# Editing a nanobody against PurS

The target is the phosphoribosylformylglycinamidine synthase subunit PurS from an unclassified Candidatus Micrarchaeota archaeon.

Target sequence: MNFVIELIIEYKKGTNNPEGSTIMHELMLKNGYPMVKEVRTGKLLRITLDAKEESEAKSIVEKMCNELRLINPVANTYRIISVMKTT

Starting nanobody, numbered sequentially along the chain: QVQLQESGGGLVQAGGSLTLSCAVSGLVSSISTVGWFRQAPGKEREFVAAIQRYSGITYYTDSVKGRFTISRDNAKNTVFLQMNSLKPEDTAVYYCAADRRILLDSYYDADEYDYWGQGTQVTVSS

Predicted starting complex, target first:
Amino acid sequence: MNFVIELIIEYKKGTNNPEGSTIMHELMLKNGYPMVKEVRTGKLLRITLDAKEESEAKSIVEKMCNELRLINPVANTYRIISVMKTT
Amino acid sequence: QVQLQESGGGLVQAGGSLTLSCAVSGLVSSISTVGWFRQAPGKEREFVAAIQRYSGITYYTDSVKGRFTISRDNAKNTVFLQMNSLKPEDTAVYYCAADRRILLDSYYDADEYDYWGQGTQVTVSS
Repeated sequence: MNFVIELIIEYKKGTNNPEGSTIMHELMLKNGYPMVKEVRTGKLLRITLDAKEESEAKSIVEKMCNELRLINPVANTYRIISVMKTT
Repeated sequence: QVQLQESGGGLVQAGGSLTLSCAVSGLVSSISTVGWFRQAPGKEREFVAAIQRYSGITYYTDSVKGRFTISRDNAKNTVFLQMNSLKPEDTAVYYCAADRRILLDSYYDADEYDYWGQGTQVTVSS
């Protein structure tokens, strides 16, 4: 069975996010959106993989994150935000 | 919303064993990392162990390696801490914590966990 996993990679809590800070300060605050308090950016990986069931798909993704260090793991965390079976 | 409830604490003699349980309820499918922390009187909360829910990969603080085992039963949405060879310095309130993220290099940091239980007392007499 094919599953599509959406995995977000973003900076850890409390870690500086230069791209988000630049977007907020140079675009949003300067152009009429002073209510914005924080902008954080990340990467979305949309991974299609073969698995027997949803729990196996999630297990494969957790193992890949642990083994492969997809992004600098000192500065970043990973979160599975969706898993969808392809029909 | 995710709720955590610890159980299994109590009084035990040094050298004894206890099993703590953490029942996870609510949006349980969203949780990737579950950890145990402990806090002795007058001390900061410290990391004990963590598990990645689906892979089963585990982490331990050095002082508990070989004595404590973290495990999970995903069918029951429960995480366990088996504590063997208990020492008086293991005396603390033990807290279950959970987060939606896969915490690779930050699993030991209490500030990274969004969800917390109320705690269960473990007392180890000499």

All structures and binding effects described here are computed rather than measured.

## Y54F and I57A

Are Y54F and I57A in CDR2 enhancing, neutral or detrimental? Neutral, by prediction, so the starting nanobody remains the best design so far.

Phenylalanine keeps the tyrosine's contacts with target K58, S59 and E62, suggesting that the ring matters more than the hydroxyl here. The small alanine only grazes target N66, and binder Y59 loses its hydrogen bond to that residue, at no evident net cost.

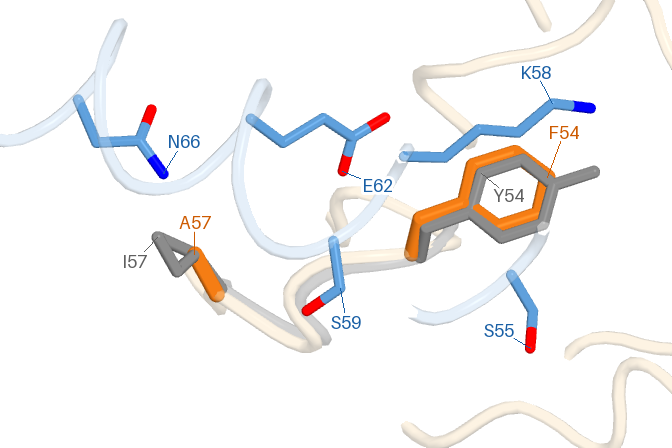
Y54F and I57A beside target K58, S59, E62 and N66, with old side chains gray, new ones orange and target residues blue. Here and below, any dashes link polar atoms that lie close in one sampled model; the description keeps to bonds found in a majority of the models.

## Y59L and D105Y

If we make Y59L and D105Y, do we lose affinity? No, predicted affinity holds, but without a gain neither edit is kept.

Binder Y59 in CDR2 gives up its hydrogen bond to target N66, and D105 in CDR3 its salt bridge to target R69. Neither replacement finds a steady partner. Those polar links may be dispensable, though a new hydrogen bond from binder R101 to target T77 could be compensating.

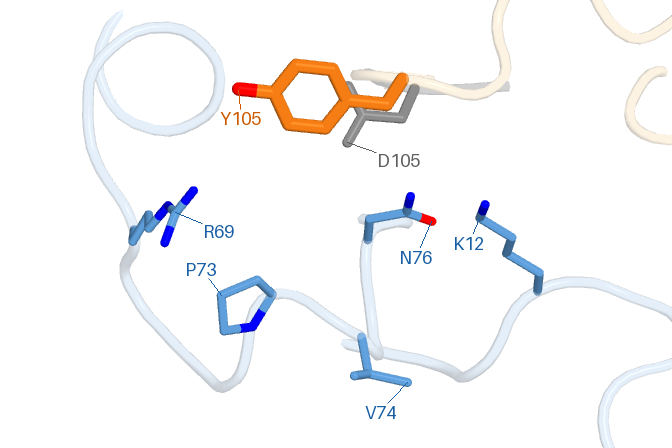
D105Y near target R69, P73 and V74.

## Y59R, D99K and R101S

Could Y59R, D99K and R101S boost binding? No, predicted binding stays level, and the mutant is set aside.

In CDR3, R101 lies along target K13, T77, Y78 and R79, close to K13's like charge. Serine removes that charge, touches T77 and hydrogen-bonds to the Y78 backbone. The new R59 and K99 make no lasting contact. Elsewhere, binder S32 gains a hydrogen bond to target E62 while binder S55 loses one, so gains and losses may cancel.

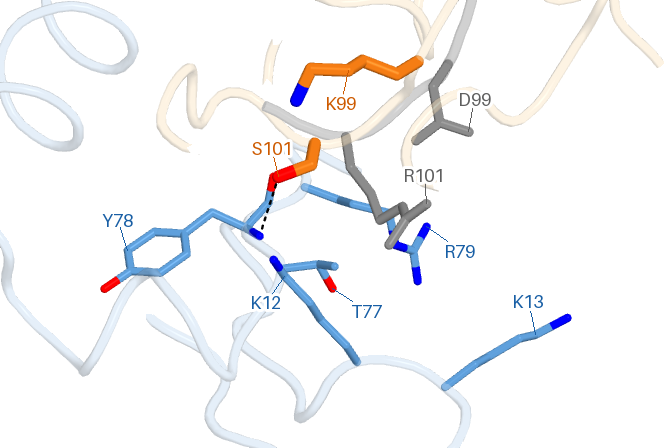
R101S and D99K near target K13, T77, Y78 and R79.

## S29R, R53F and R100Y

Do S29R, R53F and R100Y add up to a gain of affinity? No, computed affinity is about the same, so we keep the starting design.

Binder position 29 in CDR1 bonds to target K58 through its backbone, which arginine can do as well as serine. Position 53 in CDR2 only brushes target E62 either way. In CDR3, Y100 rests against target R79 without the arginine's like charge, and binder D99 gains a salt bridge to target K13, with no clear payoff.

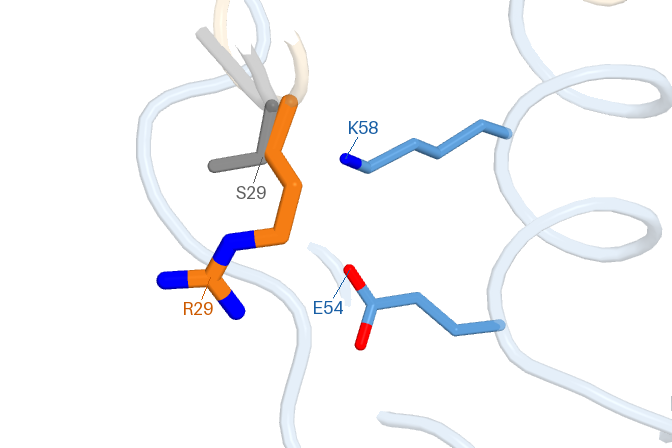
S29R beside target E54 and K58.

## I102M and S106A

Can you tell me whether I102M and S106A improve affinity? Predicted affinity is steady, and these CDR3 edits go no further.

Methionine preserves the isoleucine's contacts with target E62, C65 and Y78, including the backbone hydrogen bond to Y78, and also reaches I80. Alanine settles against target K12, which serine hardly met. Losses at binder S29, R100 and R101 may offset the extra packing.

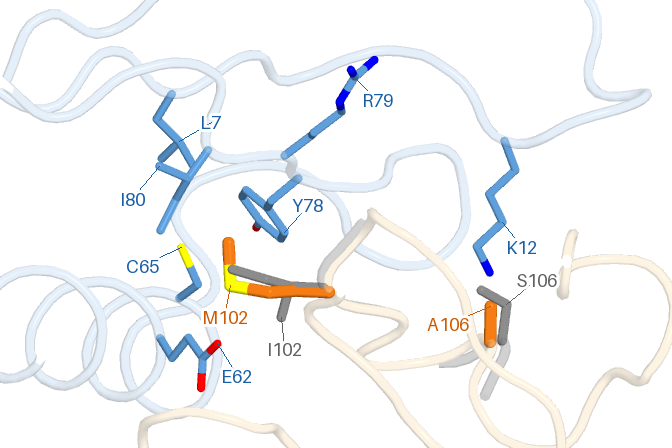
I102M and S106A among target K12, E62, C65, Y78 and I80.

## R100Y

How should we classify R100Y alone: enhancing, neutral or detrimental? It is predicted to be neutral and is not adopted.

Tyrosine again lies against target R79, and the salt bridge from binder D99 to target K13 reappears, while binder S29 loses its bond to target K58. Relieving the like-charge pairing with R79 seems to be worth little overall.

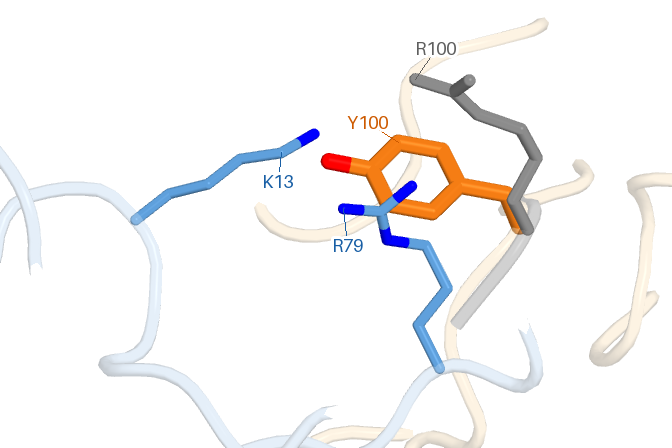
R100Y beside target K13 and R79.

## S55D, D105A and Y113L

Do S55D, D105A and Y113L cost us affinity? Yes, predicted affinity falls, and the edits are dropped.

The mutant cannot be placed reliably on the target, so only the old contacts offer clues. Binder S55 hydrogen-bonds to target E62, and an aspartate there would put two negative charges together. That is a plausible cause, but D105A also removes the salt bridge to target R69, and Y113L, though without target contacts to lose, could alter CDR3's shape.

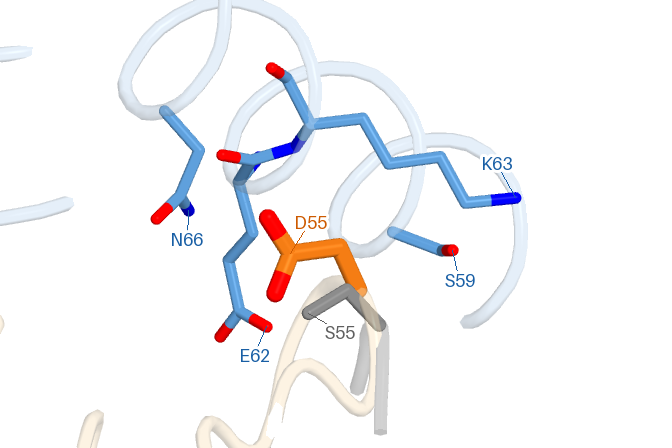
S55D laid onto the earlier design's pose, near target E62 and K63.

## D105S

Might D105S strengthen binding? No, binding is expected to stay level, so the aspartate stays.

Serine trades the salt bridge with target R69 for a hydrogen bond to the backbone of target P73. This isolated edit suggests that binder position 105 does not need a negative charge.

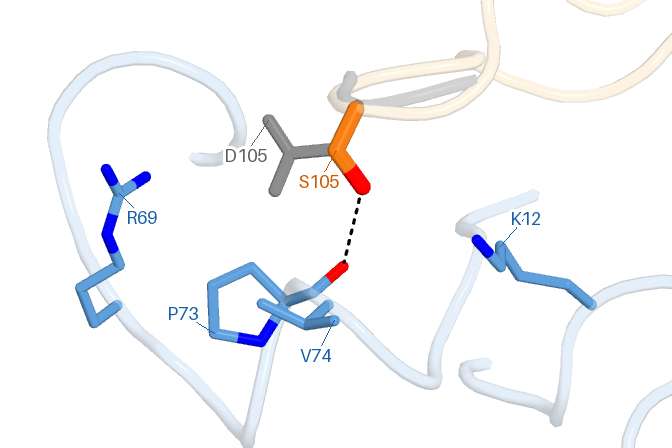
D105S near target R69 and P73.

## E112Y

Is E112Y a gain-of-affinity substitution? No, modelled affinity is essentially unchanged, and the starting design is still the best so far.

This CDR3 glutamate bonds through its backbone to target K13. Tyrosine loses that bond and instead leans on target K12 and T77, apparently an even exchange.

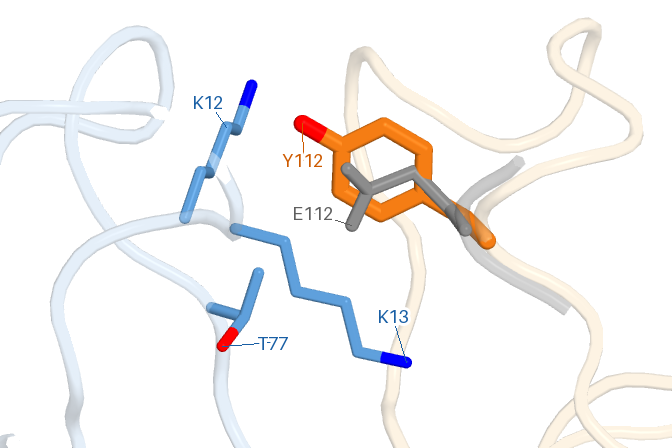
E112Y beside target K12, K13 and T77.

## Y54H, R100Y and S106R

Would you say Y54H, R100Y and S106R improve affinity? No, predicted affinity drops, and the mutant is discarded.

No dependable binding geometry emerges. R100Y is neutral alone, which points toward the other edits. Histidine is smaller and more polar than the tyrosine covering target S55, K58, S59 and E62, while arginine at binder position 106 brings positive charge near target K12. Either could be responsible.

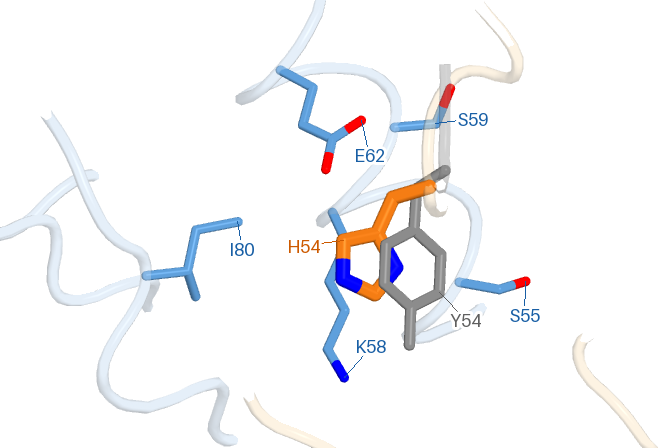
Y54H beside target S55, K58, S59 and E62.

## L104V and E112Q

Are L104V and E112Q enhancing, neutral or detrimental? Enhancing, by prediction, and this mutant becomes the best design so far.

Valine retains the leucine's contacts with target C65, N66 and Y78 using a shorter, more rigid side chain. Glutamine lies against target K12 and hydrogen-bonds to the K13 backbone, where its amide can act as a donor and glutamate's carboxylate cannot. Since these CDR3 edits arrive together, neither can take the credit alone.

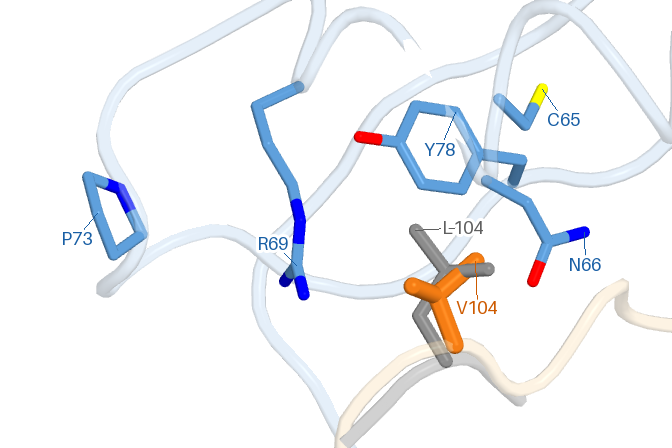
L104V among target C65, N66 and Y78.

## S32H

If we add S32H, do we lose affinity? No, we gain predicted affinity, and H32 joins V104 and Q112 in the best design so far.

The CDR1 serine scarcely reaches target E62. Histidine hydrogen-bonds to it and sets its ring against target K58 and I80. A larger side chain that is both polar and aromatic seems to fill unused space, outweighing the lost contact between binder R100 and target R79.

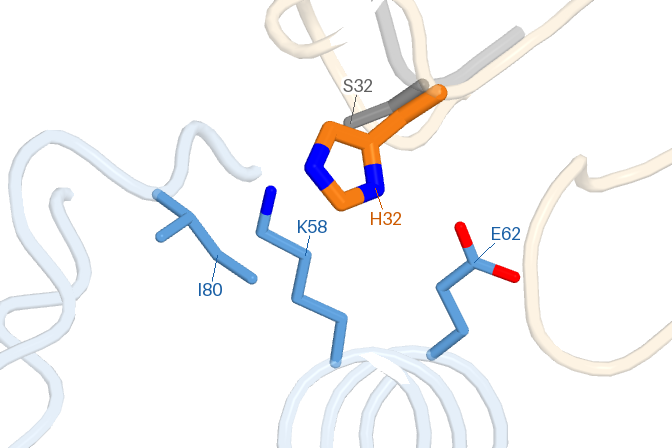
S32H beside target K58, E62 and I80.

## Y54F and I102F

Could Y54F and I102F boost binding? No, they are predicted to reduce it, and both are left behind.

Binder Y54 now hydrogen-bonds to target K58, a link phenylalanine loses, so this edit may cost more than it did earlier. F102 reaches further, to target L7 and V61, but binder H32 loses touch with target I80. The bulky ring may be crowding its neighbour, though the two edits cannot be separated.

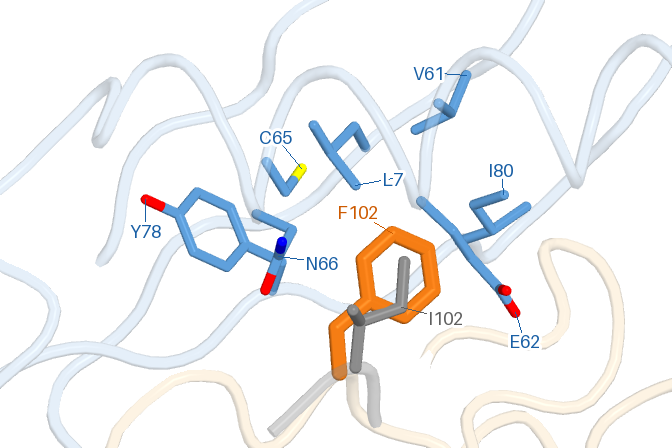
I102F among target L7, V61, C65, Y78 and I80.

## H32D, R101D and D114Y

Is the combination of H32D, R101D and D114Y a gain for affinity? No, predicted affinity falls sharply, and the mutant is rejected.

Its position on the target is uncertain. Aspartate at binder position 32 would face target E62 with a like charge and no ring. R101D shortens a side chain that lies along target T77 to R79, and D114Y in CDR3 removes a salt bridge to target K13. Any of these could contribute.

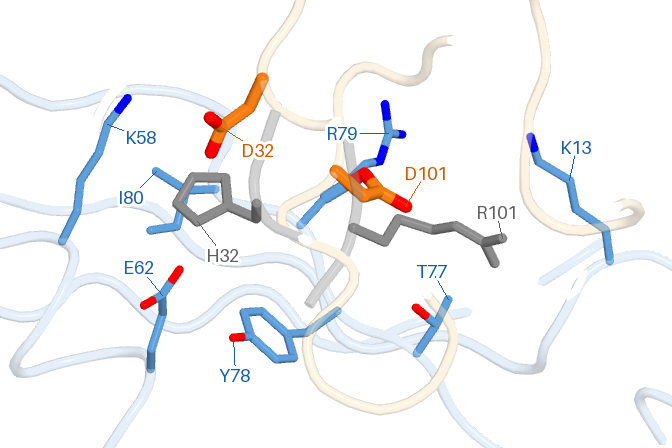
R101D and H32D near target K13, E62, T77 and R79.

## Q52K and Y54L

Can you tell me whether Q52K and Y54L improve affinity? No, computed affinity drops steeply, so neither CDR2 edit is kept.

There is no trustworthy complex to inspect. Leucine lacks the ring and hydroxyl that binder Y54 presents to the target helix around K58. Lysine adds charge where Q52 only skims target E62 and N66, and it may fit poorly despite the nearby acid.

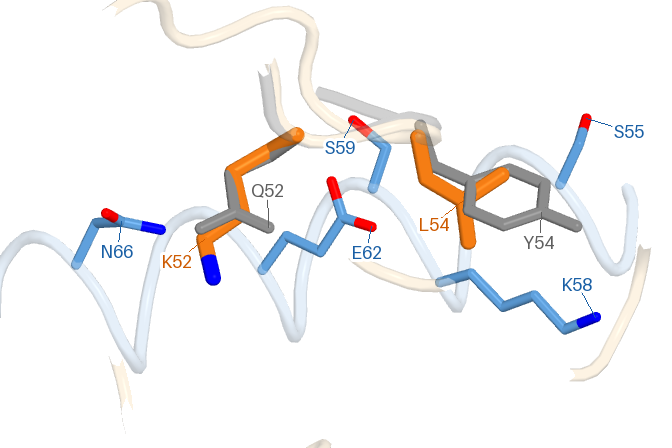
Y54L and Q52K laid onto the earlier design's pose, near target K58, E62 and N66.

## Q52N

Is Q52N enhancing, neutral or detrimental? Strongly detrimental, by prediction, so the glutamine stays.

Removing just one methylene leaves the nanobody without a convincing placement. The glutamine's faint contacts with target E62 and N66 do not explain so large an effect. Perhaps this position helps shape CDR2.

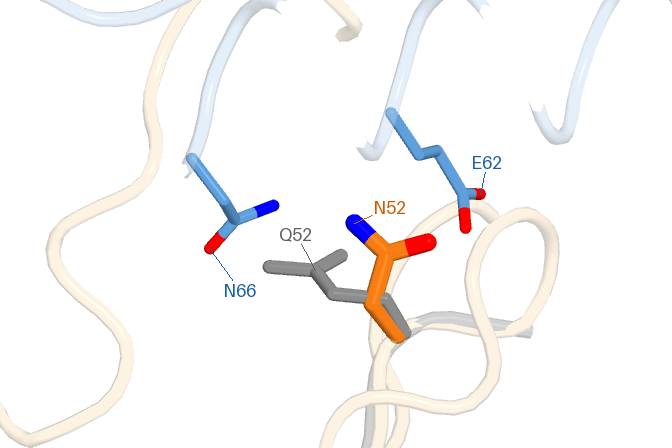
Q52N laid onto the earlier design's pose, near target E62 and N66.

## Q52L, S55A and D105H

If we make Q52L, S55A and D105H, do we lose affinity? No, predicted affinity rises, and all three edits are carried forward.

Leucine presses against target E62, which glutamine only grazed. Alanine gives up the serine's side-chain hydrogen bond to E62 but keeps the backbone bond and the contact with target K63. Histidine rests on target P73, which the aspartate by now hardly touches. Closer packing may explain the gain, though no edit is isolated.

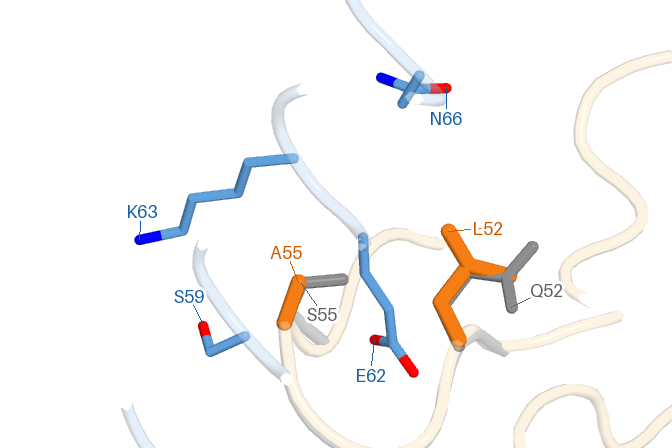
S55A and Q52L beside target S59, E62, K63 and N66.

## What PurS wants from a binder

The best design overall carries S32H, Q52L, S55A, L104V, D105H and E112Q. It is predicted to bind far better than the start, with moderate confidence in the modelled interface.

Final sequence: QVQLQESGGGLVQAGGSLTLSCAVSGLVSSIHTVGWFRQAPGKEREFVAAILRYAGITYYTDSVKGRFTISRDNAKNTVFLQMNSLKPEDTAVYYCAADRRILVHSYYDADQYDYWGQGTQVTVSS

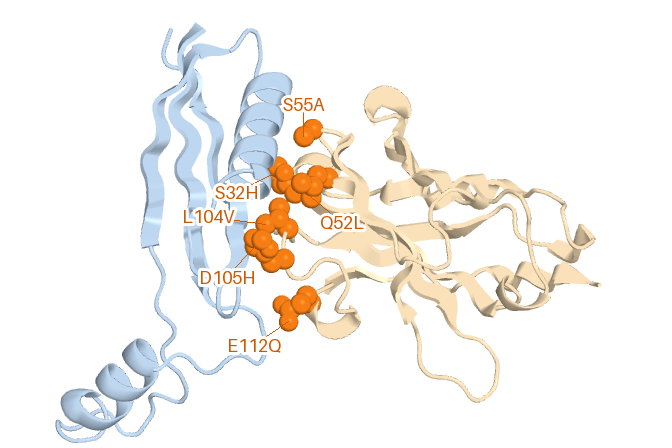
The whole final complex, with the target pale blue, the binder pale orange and the side chains that differ from the start as orange spheres.

Along the target helix from K58 to N66, the predictions favor close packing and uncharged hydrogen bonding around E62. Histidine at binder position 32 is the only edit shown to help on its own. Tyrosine suits position 54, and leucine at 52 with alanine at 55 works in the final combination.

Between that helix and the target strand bearing Y78, they favor medium-sized aliphatic side chains at binder positions 102 and 104, with the backbone of 102 bonded to Y78. Binder Q112 and D114 engage the target's K12 and K13 loop, and H105 covers P73. Binder positions 59, 100 and 105 tolerate varied chemistry.

The predictions argue most directly against asparagine at binder position 52. On the weaker evidence of combined edits, they also discourage acids at 32 or 55 facing target E62, histidine or leucine at 54, and a bulky ring at 102.